# Fitting a minibinder to a Methylophilaceae heme-binding protein

The starting design is a 73-residue minibinder with no settled place on its target, a heme-binding protein from Methylophilaceae (the sequence here may be a single domain of it). The modelling cannot say with confidence how the two sit together. Every structure and outcome below is computed, and none is measured.

Target: MDMNPKHLFINLAFAAASVSFQAHAFETQPVLNLETAQKIAAGCQAKATKEGWKMSITIVDAGANPIYFQRMNGAYIASAELSKLKALNSAGMQLPTSALEEFSFGKDKKGGPAPGLANLPGFVTLGGGIPFSVGKEFLGAIGVSGGMPDQDAACAQAGIDAIQSLLNK

Starting binder: DEFLEAAKAFAKIIKKYDPDVKEVPFPDPNGKVLVIKFDDDGNPKEDESDDPFPLDPARFKFLNQILQQMKKK

Computed backbone of the complex, before any changes:
């Protein structure tokens, strides 16, 4: 092949354009797997066992699709659905459900900017849902119910802490 | 107006729980995007945006649902 400067320049332009198009055509993201979800749930369960709490625990991925659920023996029956809603709300907002609690009730419990939020179907305005990321990439959310909202949130955080080394990228 | 004040209130709470957020986009009643930014003290302030596609479409859709439901009630 005769490698005159015109042909070399055209080939380099093709390669550069191909790379740019491919970088803008689609993106990649980390995907939460079942093993990691089980480790998160185990971390919450360990905290709950130590404290004497009985929890329902739901883990969803970045699409808010359920990956893992467990209900500890003796957990309040309604806690199963509440744990799911907290995980879904946290994933959808990419905020802890403590933020929804503040939207509804305010910091001082005298009323927040959205007092009617607690009445909307599918919303749970109680702490216990927490999103988690690997680096800056949203990975999923945990939802916990069975105790008081601050206990639920503490269990959720203990689950995230149990895999913290995997989330540092 | 009620939408602007509600959007500022939501943005302030979002900033508390996500301190690194630089702006929060909301749909406005005129079909444009209302963007709430933050001053140096972390207080929300309105800014206009020409961007028709918010970078966080899930949060944008969710906040719109909340704001619309509050207006009906």
């Amino acid at each position: 092949m005769d490698m005159n400067p015109k042909h070399l320049f055209i080939n380099l332009a093709f390669a550069a354009a191909s790379v740019s198009f491919q970088a803008h055509a689609f993106e990649t993201q980390p995907v939460l797997n079942l093993e990691t979800a089980q480790k998160i749930a185990a971390g919450c369960q360990a905290k709950a066992t130590k404290e004497g709490w009985k929890m329902s625990i739901t883990i969803v991925d970045a699409g808010a699709n359920p990956i893992y659920f467990q209900r500890m023996n003796g957990a309040y029956i309604a806690s199963a659905e509440l744990s799911k809603l907290k995980a879904l709300n946290s994933a959808g907002m990419q905020l802890p459900t403590s933020a929804l609690e503040e939207f509804s009730f305010g910091k001082d419990k005298k009323g927040g900017p959205a007092p009617g939020l607690a009445n909307l179907p599918g919303f749970v305005t109680l702490g216990g849902g927490i999103p988690f990321s690997v680096g800056k990439e949203f990975l999923g959310a945990i939802g916990v119910s069975g105790g008081m909202p601050d206990q639920d949130a503490a269990c959720a955080q203990a689950g995230i802490d149990a895999i913290q080394s995997l989330l540092n990228k | 107006d009620e939408f602007l004040e509600a959007a500022k209130a939501f943005a302030k709470i979002i900033k508390k729980y996500d301190p690194d957020v630089k702006e929060v986009p909301f749909p406005d009643p005129n079909g444009k995007v209302l963007v709430i930014k933050f001053d140096d003290d972390g207080n929300p302030k309105e800014d206009e945006s020409d961007d028709p596609f918010p970078l966080d479409p899930a949060r944008f859709k969710f906040l719109n649902q909340i704001l619309q439901q509050m207006k009906k009630k």

Each variant is built on, and compared with, the best design so far, called the baseline. Replacements are always in the binder.

## The binder's two helices

The first variant, R59L, swaps a long, positively charged side chain in helix 2 for a shorter hydrophobic one. Arg59 has no dependable contacts at this stage. The variant is inferior by the score and is dropped. Its placement is also uncertain, so no particular interaction can be blamed.

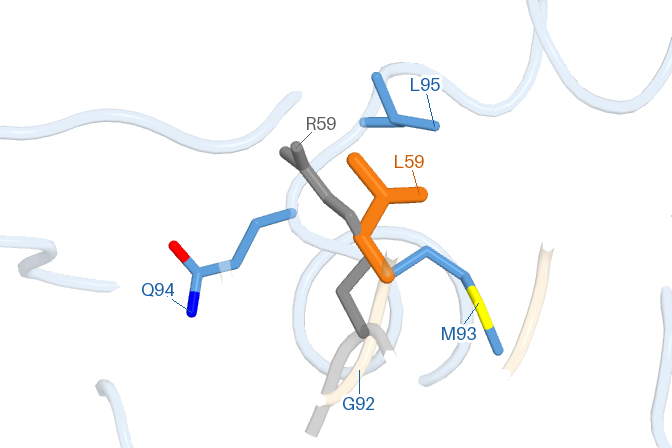
R59L near target Gly92, Met93, Gln94 and Leu95, with the old side chain in gray, the new one in orange and target residues in blue. Throughout, dashed lines are the polar contacts of just the one model drawn; the text follows the consensus of the predictions, so the two can differ.

A9L adds bulk to helix 1, where Ala9 has no established partner. Predicted binding is essentially unchanged. The binder still lacks a definite position, and alanine stays.

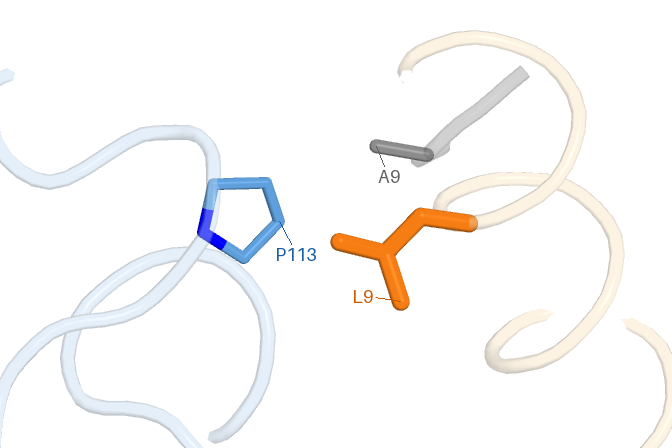
A9L beside target Pro113.

I13R+Q69W puts a charge in helix 1 and a large aromatic ring in helix 2. Neither Ile13 nor Gln69 has a known contact to lose. The pair is predicted to diminish binding and is discarded. With no reliable complex, the two effects cannot be explained or separated.

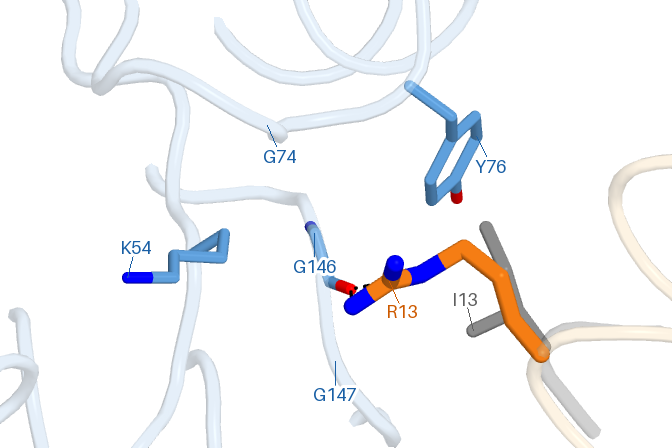
I13R, with the old binder laid onto the new pose, near target Lys54, Gly74, Tyr76, Gly146 and Gly147.

F62Y+Q65A adds a hydroxyl to Phe62 and trims Gln65, two helix 2 residues without firm contacts. The variant is about level with the baseline by the score. Its placement remains unresolved, and neither replacement is kept.

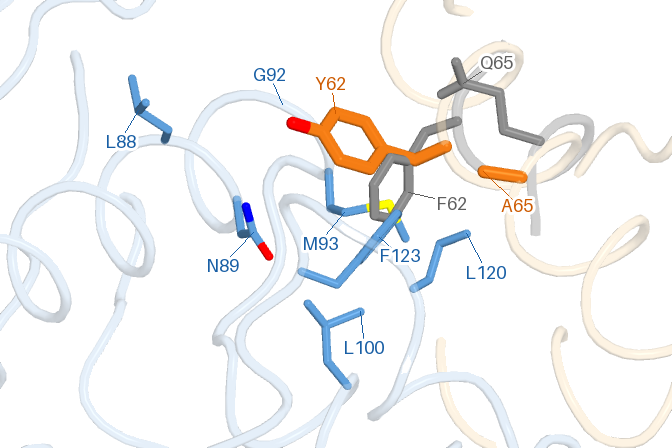
F62Y+Q65A among target residues including Asn89, Gly92, Met93 and Phe123.

F62M exchanges the same Phe62, still without an assigned partner, for a flexible, unbranched side chain. This is predicted to boost binding greatly, and it becomes the baseline. The binder now docks convincingly, with Met62 resting against the target's Asn89, Gly92, Met93 and Phe123. Methionine can probably bend to fit this patch in a way that the rigid rings of phenylalanine and tyrosine cannot.

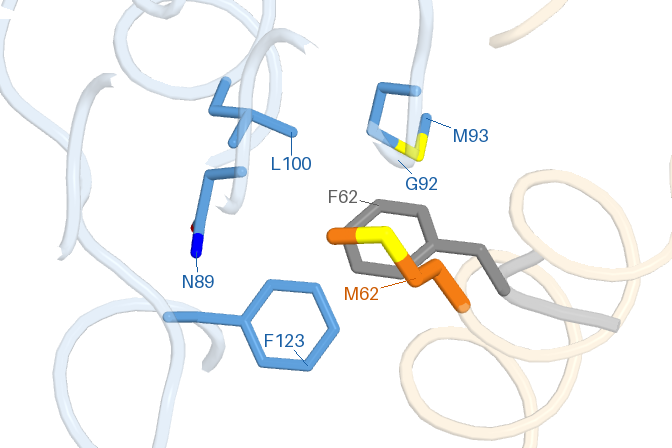
F62M with target Asn89, Gly92, Met93, Leu100 and Phe123.

## Charged side chains on the helices

R59L is now applied to the docked design. Here Arg59 lies against target Met93, hydrogen-bonds to the backbone of Met93 and Gln94, and forms a backbone-to-backbone hydrogen bond with Gly92. The variant is far inferior by the score, and the well-defined docking is lost. Leucine has no side-chain hydrogen-bond donors, so it likely cannot grip this stretch of target backbone as arginine does.

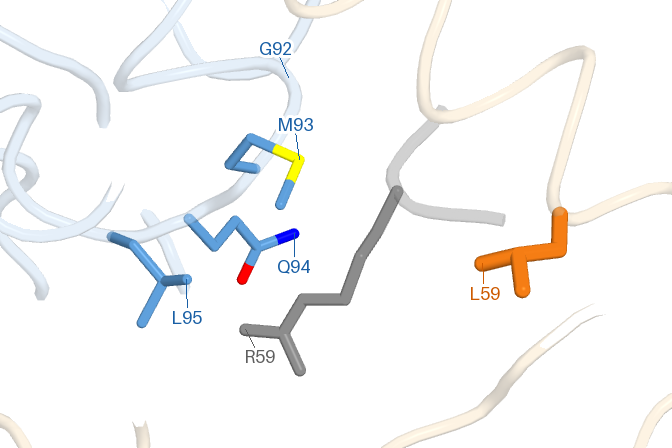
R59L, with the variant laid onto the earlier design's pose, beside target Gly92, Met93, Gln94 and Leu95.

K16E reverses a charge in helix 1, where Lys16 forms a salt bridge with target Glu102. Predicted binding diminishes sharply, and the binder again has no clear position. The likely cause is that an attractive pair gives way to two negative charges facing each other. Lysine stays.

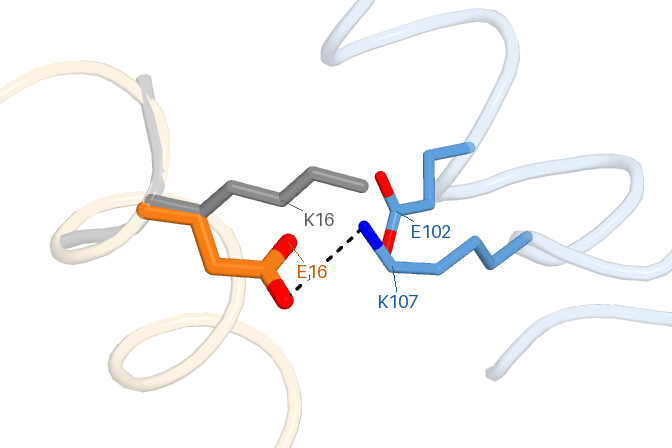
K16E near target Glu102 and Lys107.

R59L+M70I alters both Arg59, with its hydrogen bonds along target residues 92 to 94, and Met70, which sits just past helix 2 against target Pro113 and Ala114. By the score, the combination is far inferior, and its docking is uncertain. R59L does as much on its own, so this says little about Ile70.

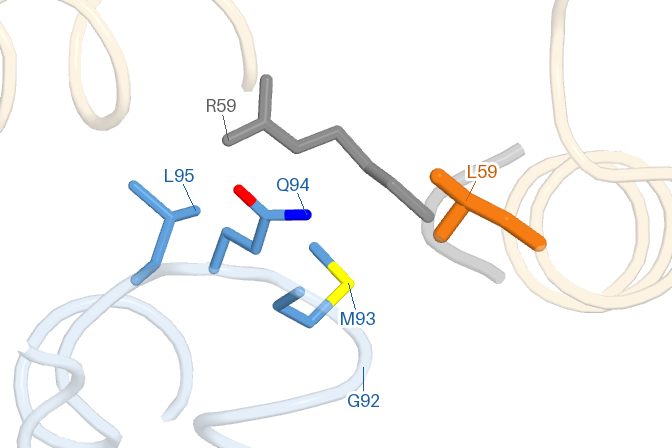
R59L from this pair, with the variant laid onto the earlier design's pose, beside target Gly92, Met93, Gln94 and Leu95.

## Around the target's Gln94 and Leu95

D56N removes the charge from a binder loop residue while preserving its size. Asp56 hydrogen-bonds to target Gln94. The replacement is predicted to boost binding and is carried forward. Asn56 only grazes Gln94, and the binder's Met70 loses its contact with Pro113. These changes do not explain the gain, though they suggest the hydrogen bond is dispensable.

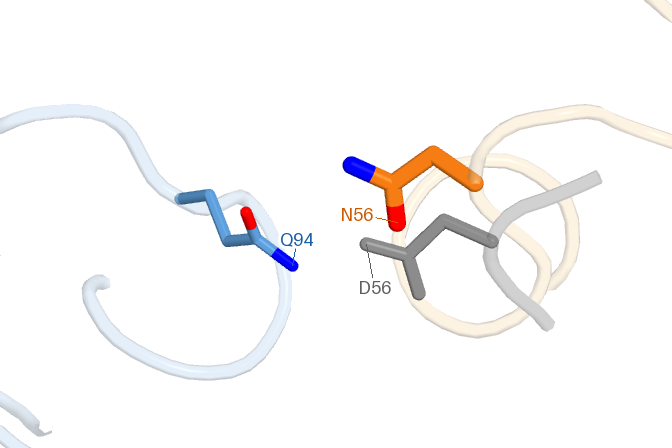
D56N beside target Gln94.

D18V places a branched hydrophobic side chain in the loop after helix 1, where Asp18 just brushes target Gln94 and Leu95. The variant proves far inferior by the score and is rejected. Val18 brushes the same residues, while Met70 regains Pro113 and the binder's Lys16 comes close to the like-charged target Lys107. That repulsion may contribute. Aspartate may also help shape the loop, since it often stabilizes turns at helix ends.

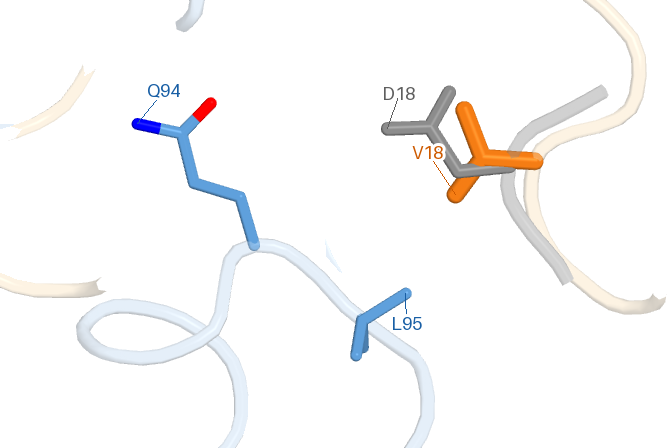
D18V near target Gln94 and Leu95.

I14F+R59L enlarges Ile14, which nestles against target Leu95 and Phe103 from helix 1, and removes Arg59's side-chain hydrogen bonds to Met93 and Gln94. The pair is predicted to diminish binding severely, and no reliable docking survives. Losing arginine could account for all of this, leaving the effect of Phe14 unknown.

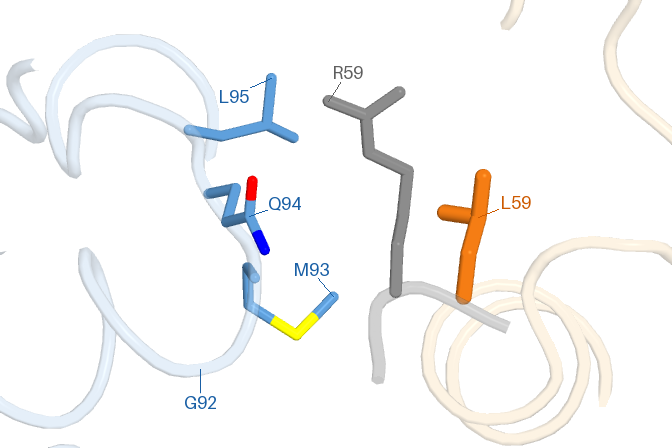
R59L from the I14F+R59L variant, with target Gly92, Met93, Gln94 and Leu95.

## The hydrophobic face and the tail

F10I+K73A shrinks Phe10, a helix 1 residue touching target Phe103, Pro113 and Ala114, along with the terminal Lys73, which has no lasting contact. This variant is superior by the score, and both replacements join the baseline. Ile10 keeps Phe103 and Pro113 but gives up Ala114, and the binder's Tyr17 stops packing against Glu102. Ala73 has no consistent partner at this point. A smaller residue at position 10 may seat the helix more comfortably, but neither replacement is tested alone.

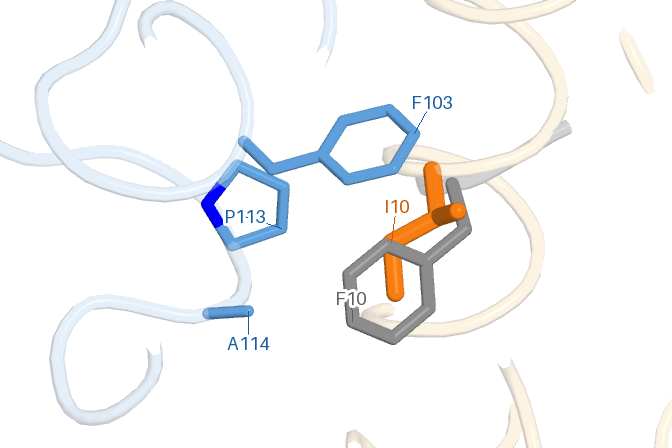
F10I with target Phe103, Pro113 and Ala114.

R59L is next made on this updated baseline, where Arg59 retains its hydrogen bonds to target residues 92 to 94 and its packing on Met93. The predicted result is greatly diminished binding, so arginine stays. Leu59 makes only glancing contact with Met93 and Leu95. Although the binder's Ile66 picks up Ala114, Met62 loses Asn89 and Gly92, and Leu63 loses Met93. Arg59 thus appears to hold its helix 2 neighbours against the target as well.

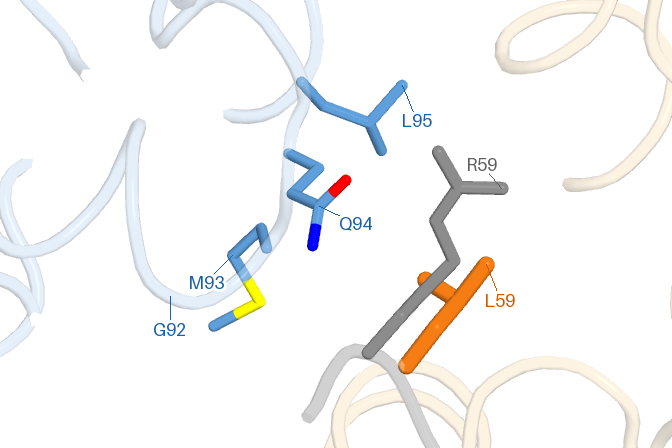
R59L on the updated baseline, near target Gly92, Met93, Gln94 and Leu95.

I66V+M70I shortens two hydrophobic side chains. Ile66, in helix 2, contacts target Phe103, Leu117 and Phe123, while Met70 leans on Ala114. Together they are predicted to boost binding, and both are adopted. Val66 keeps Phe103 and Leu117 but loses Phe123, and Ile70 only skims Pro113, Ala114 and Pro115.

The new contacts arise nearby. The binder's Gln69 gains a backbone-to-backbone hydrogen bond with Gly116 and packs against Leu117, and Lys72 meets Pro115. Less bulk plausibly lets the end of the helix settle closer, though the credit belongs to the pair.

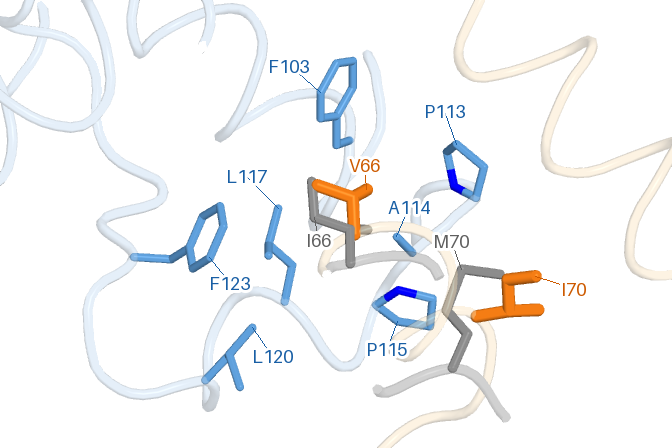
I66V+M70I among target residues including Phe103, Pro113, Ala114, Pro115, Leu117 and Phe123.

## The rim and outlying positions

K16E+V24T reverses the charge of Lys16, still paired with target Glu102, and makes Val24 more polar in a strand with no regular target contact. The variant is far inferior by the score and is set aside. The salt bridge is gone, Glu16 barely reaches Phe103, and Thr24 has no steady partner. Given the earlier K16E result, the charge reversal is the likelier cause.

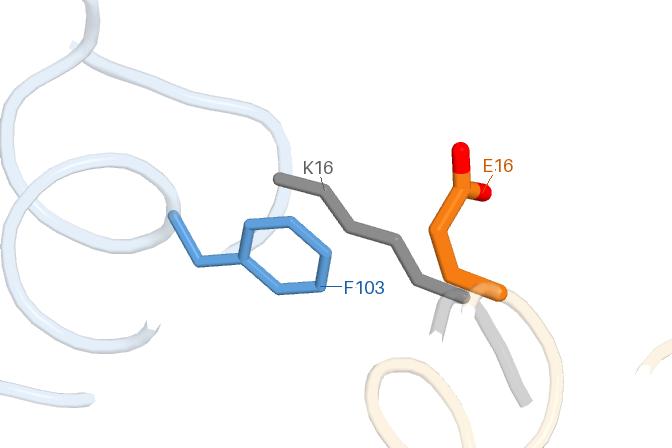
K16E, with the old binder laid onto the new pose, near target Phe103.

D40K reverses the charge of Asp40, a loop residue with no persistent target contact. Predicted binding hardly moves, and the baseline stands. Lys40 also stays clear of the target, which probably explains why its charge matters so little.

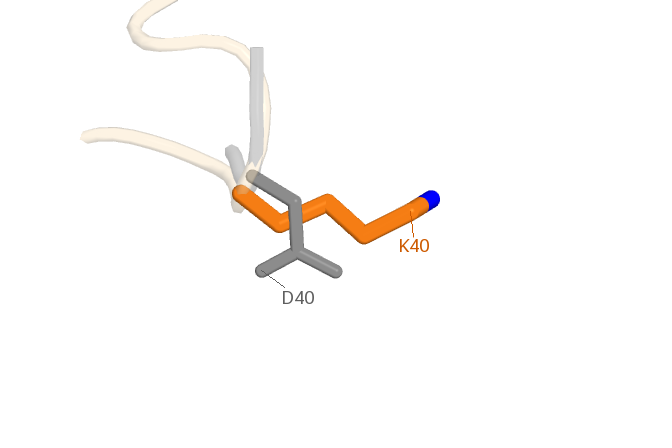
D40K, with no target residue close enough to be drawn.

N56P introduces proline at Asn56, which lightly touches target Gln94. This is predicted to diminish binding substantially and is not kept. Pro56 makes no stable contact, but so faint a lost touch hardly explains the drop. Proline restricts the backbone and lacks an amide hydrogen, so it may distort the loop leading to Arg59.

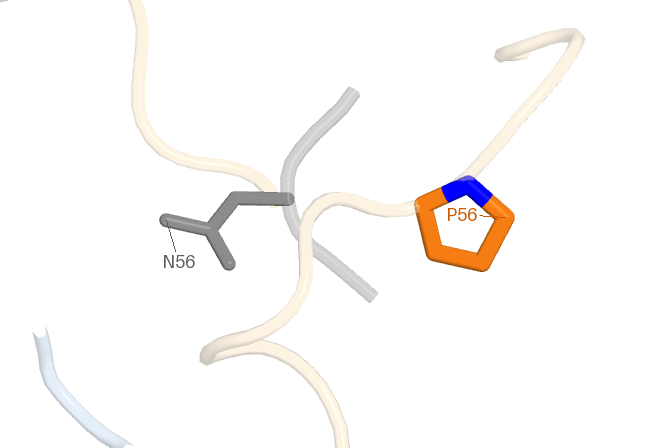
N56P, with the old binder laid onto the new pose and no target residue close enough to be drawn.

## The whole interface

The best design carries F10I+D56N+F62M+I66V+M70I+K73A. It is far superior to the start by the score, and its interface is predicted with confidence.

Final binder: DEFLEAAKAIAKIIKKYDPDVKEVPFPDPNGKVLVIKFDDDGNPKEDESDDPFPLNPARFKMLNQVLQQIKKA

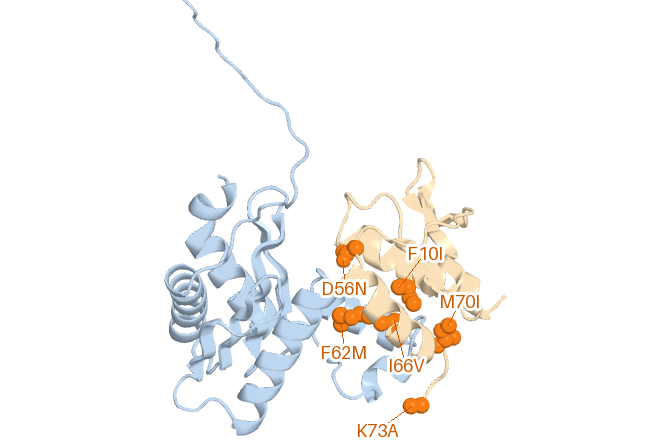
The whole final complex, with the target in pale blue, the binder in pale orange and side chains that differ from the start as orange spheres.

The predictions favor two helices that present a largely hydrophobic face. On helix 1, Ala9, Ile10, Ile13 and Ile14 together cover the target's Leu95, Ala99, Phe103 and Pro113. Tyr17 lies over Pro96, Ser98 and Ala99 and hydrogen-bonds to Glu102. On helix 2, Met62 and Leu63 meet Met93, Met62 and Gln65 meet Phe123, and Val66 touches Phe103 and Leu117. Gln69, Lys72 and Ala73 extend the contact along target residues 115 to 120.

The clearest predicted preferences are a flexible methionine at binder position 62, arginine at 59 to hydrogen-bond with the target's backbone, and a positive charge at 16 opposite Glu102. Compact aliphatic side chains at 10, 66 and 70 also fare well, though that evidence comes from paired replacements, and asparagine is preferred at 56.

The same predictions argue against aromatic rings at 62, leucine at 59, a negative charge at 16, valine at 18 and proline at 56. Those last two positions hardly touch the target, so even loops at the edge of this interface seem to need care.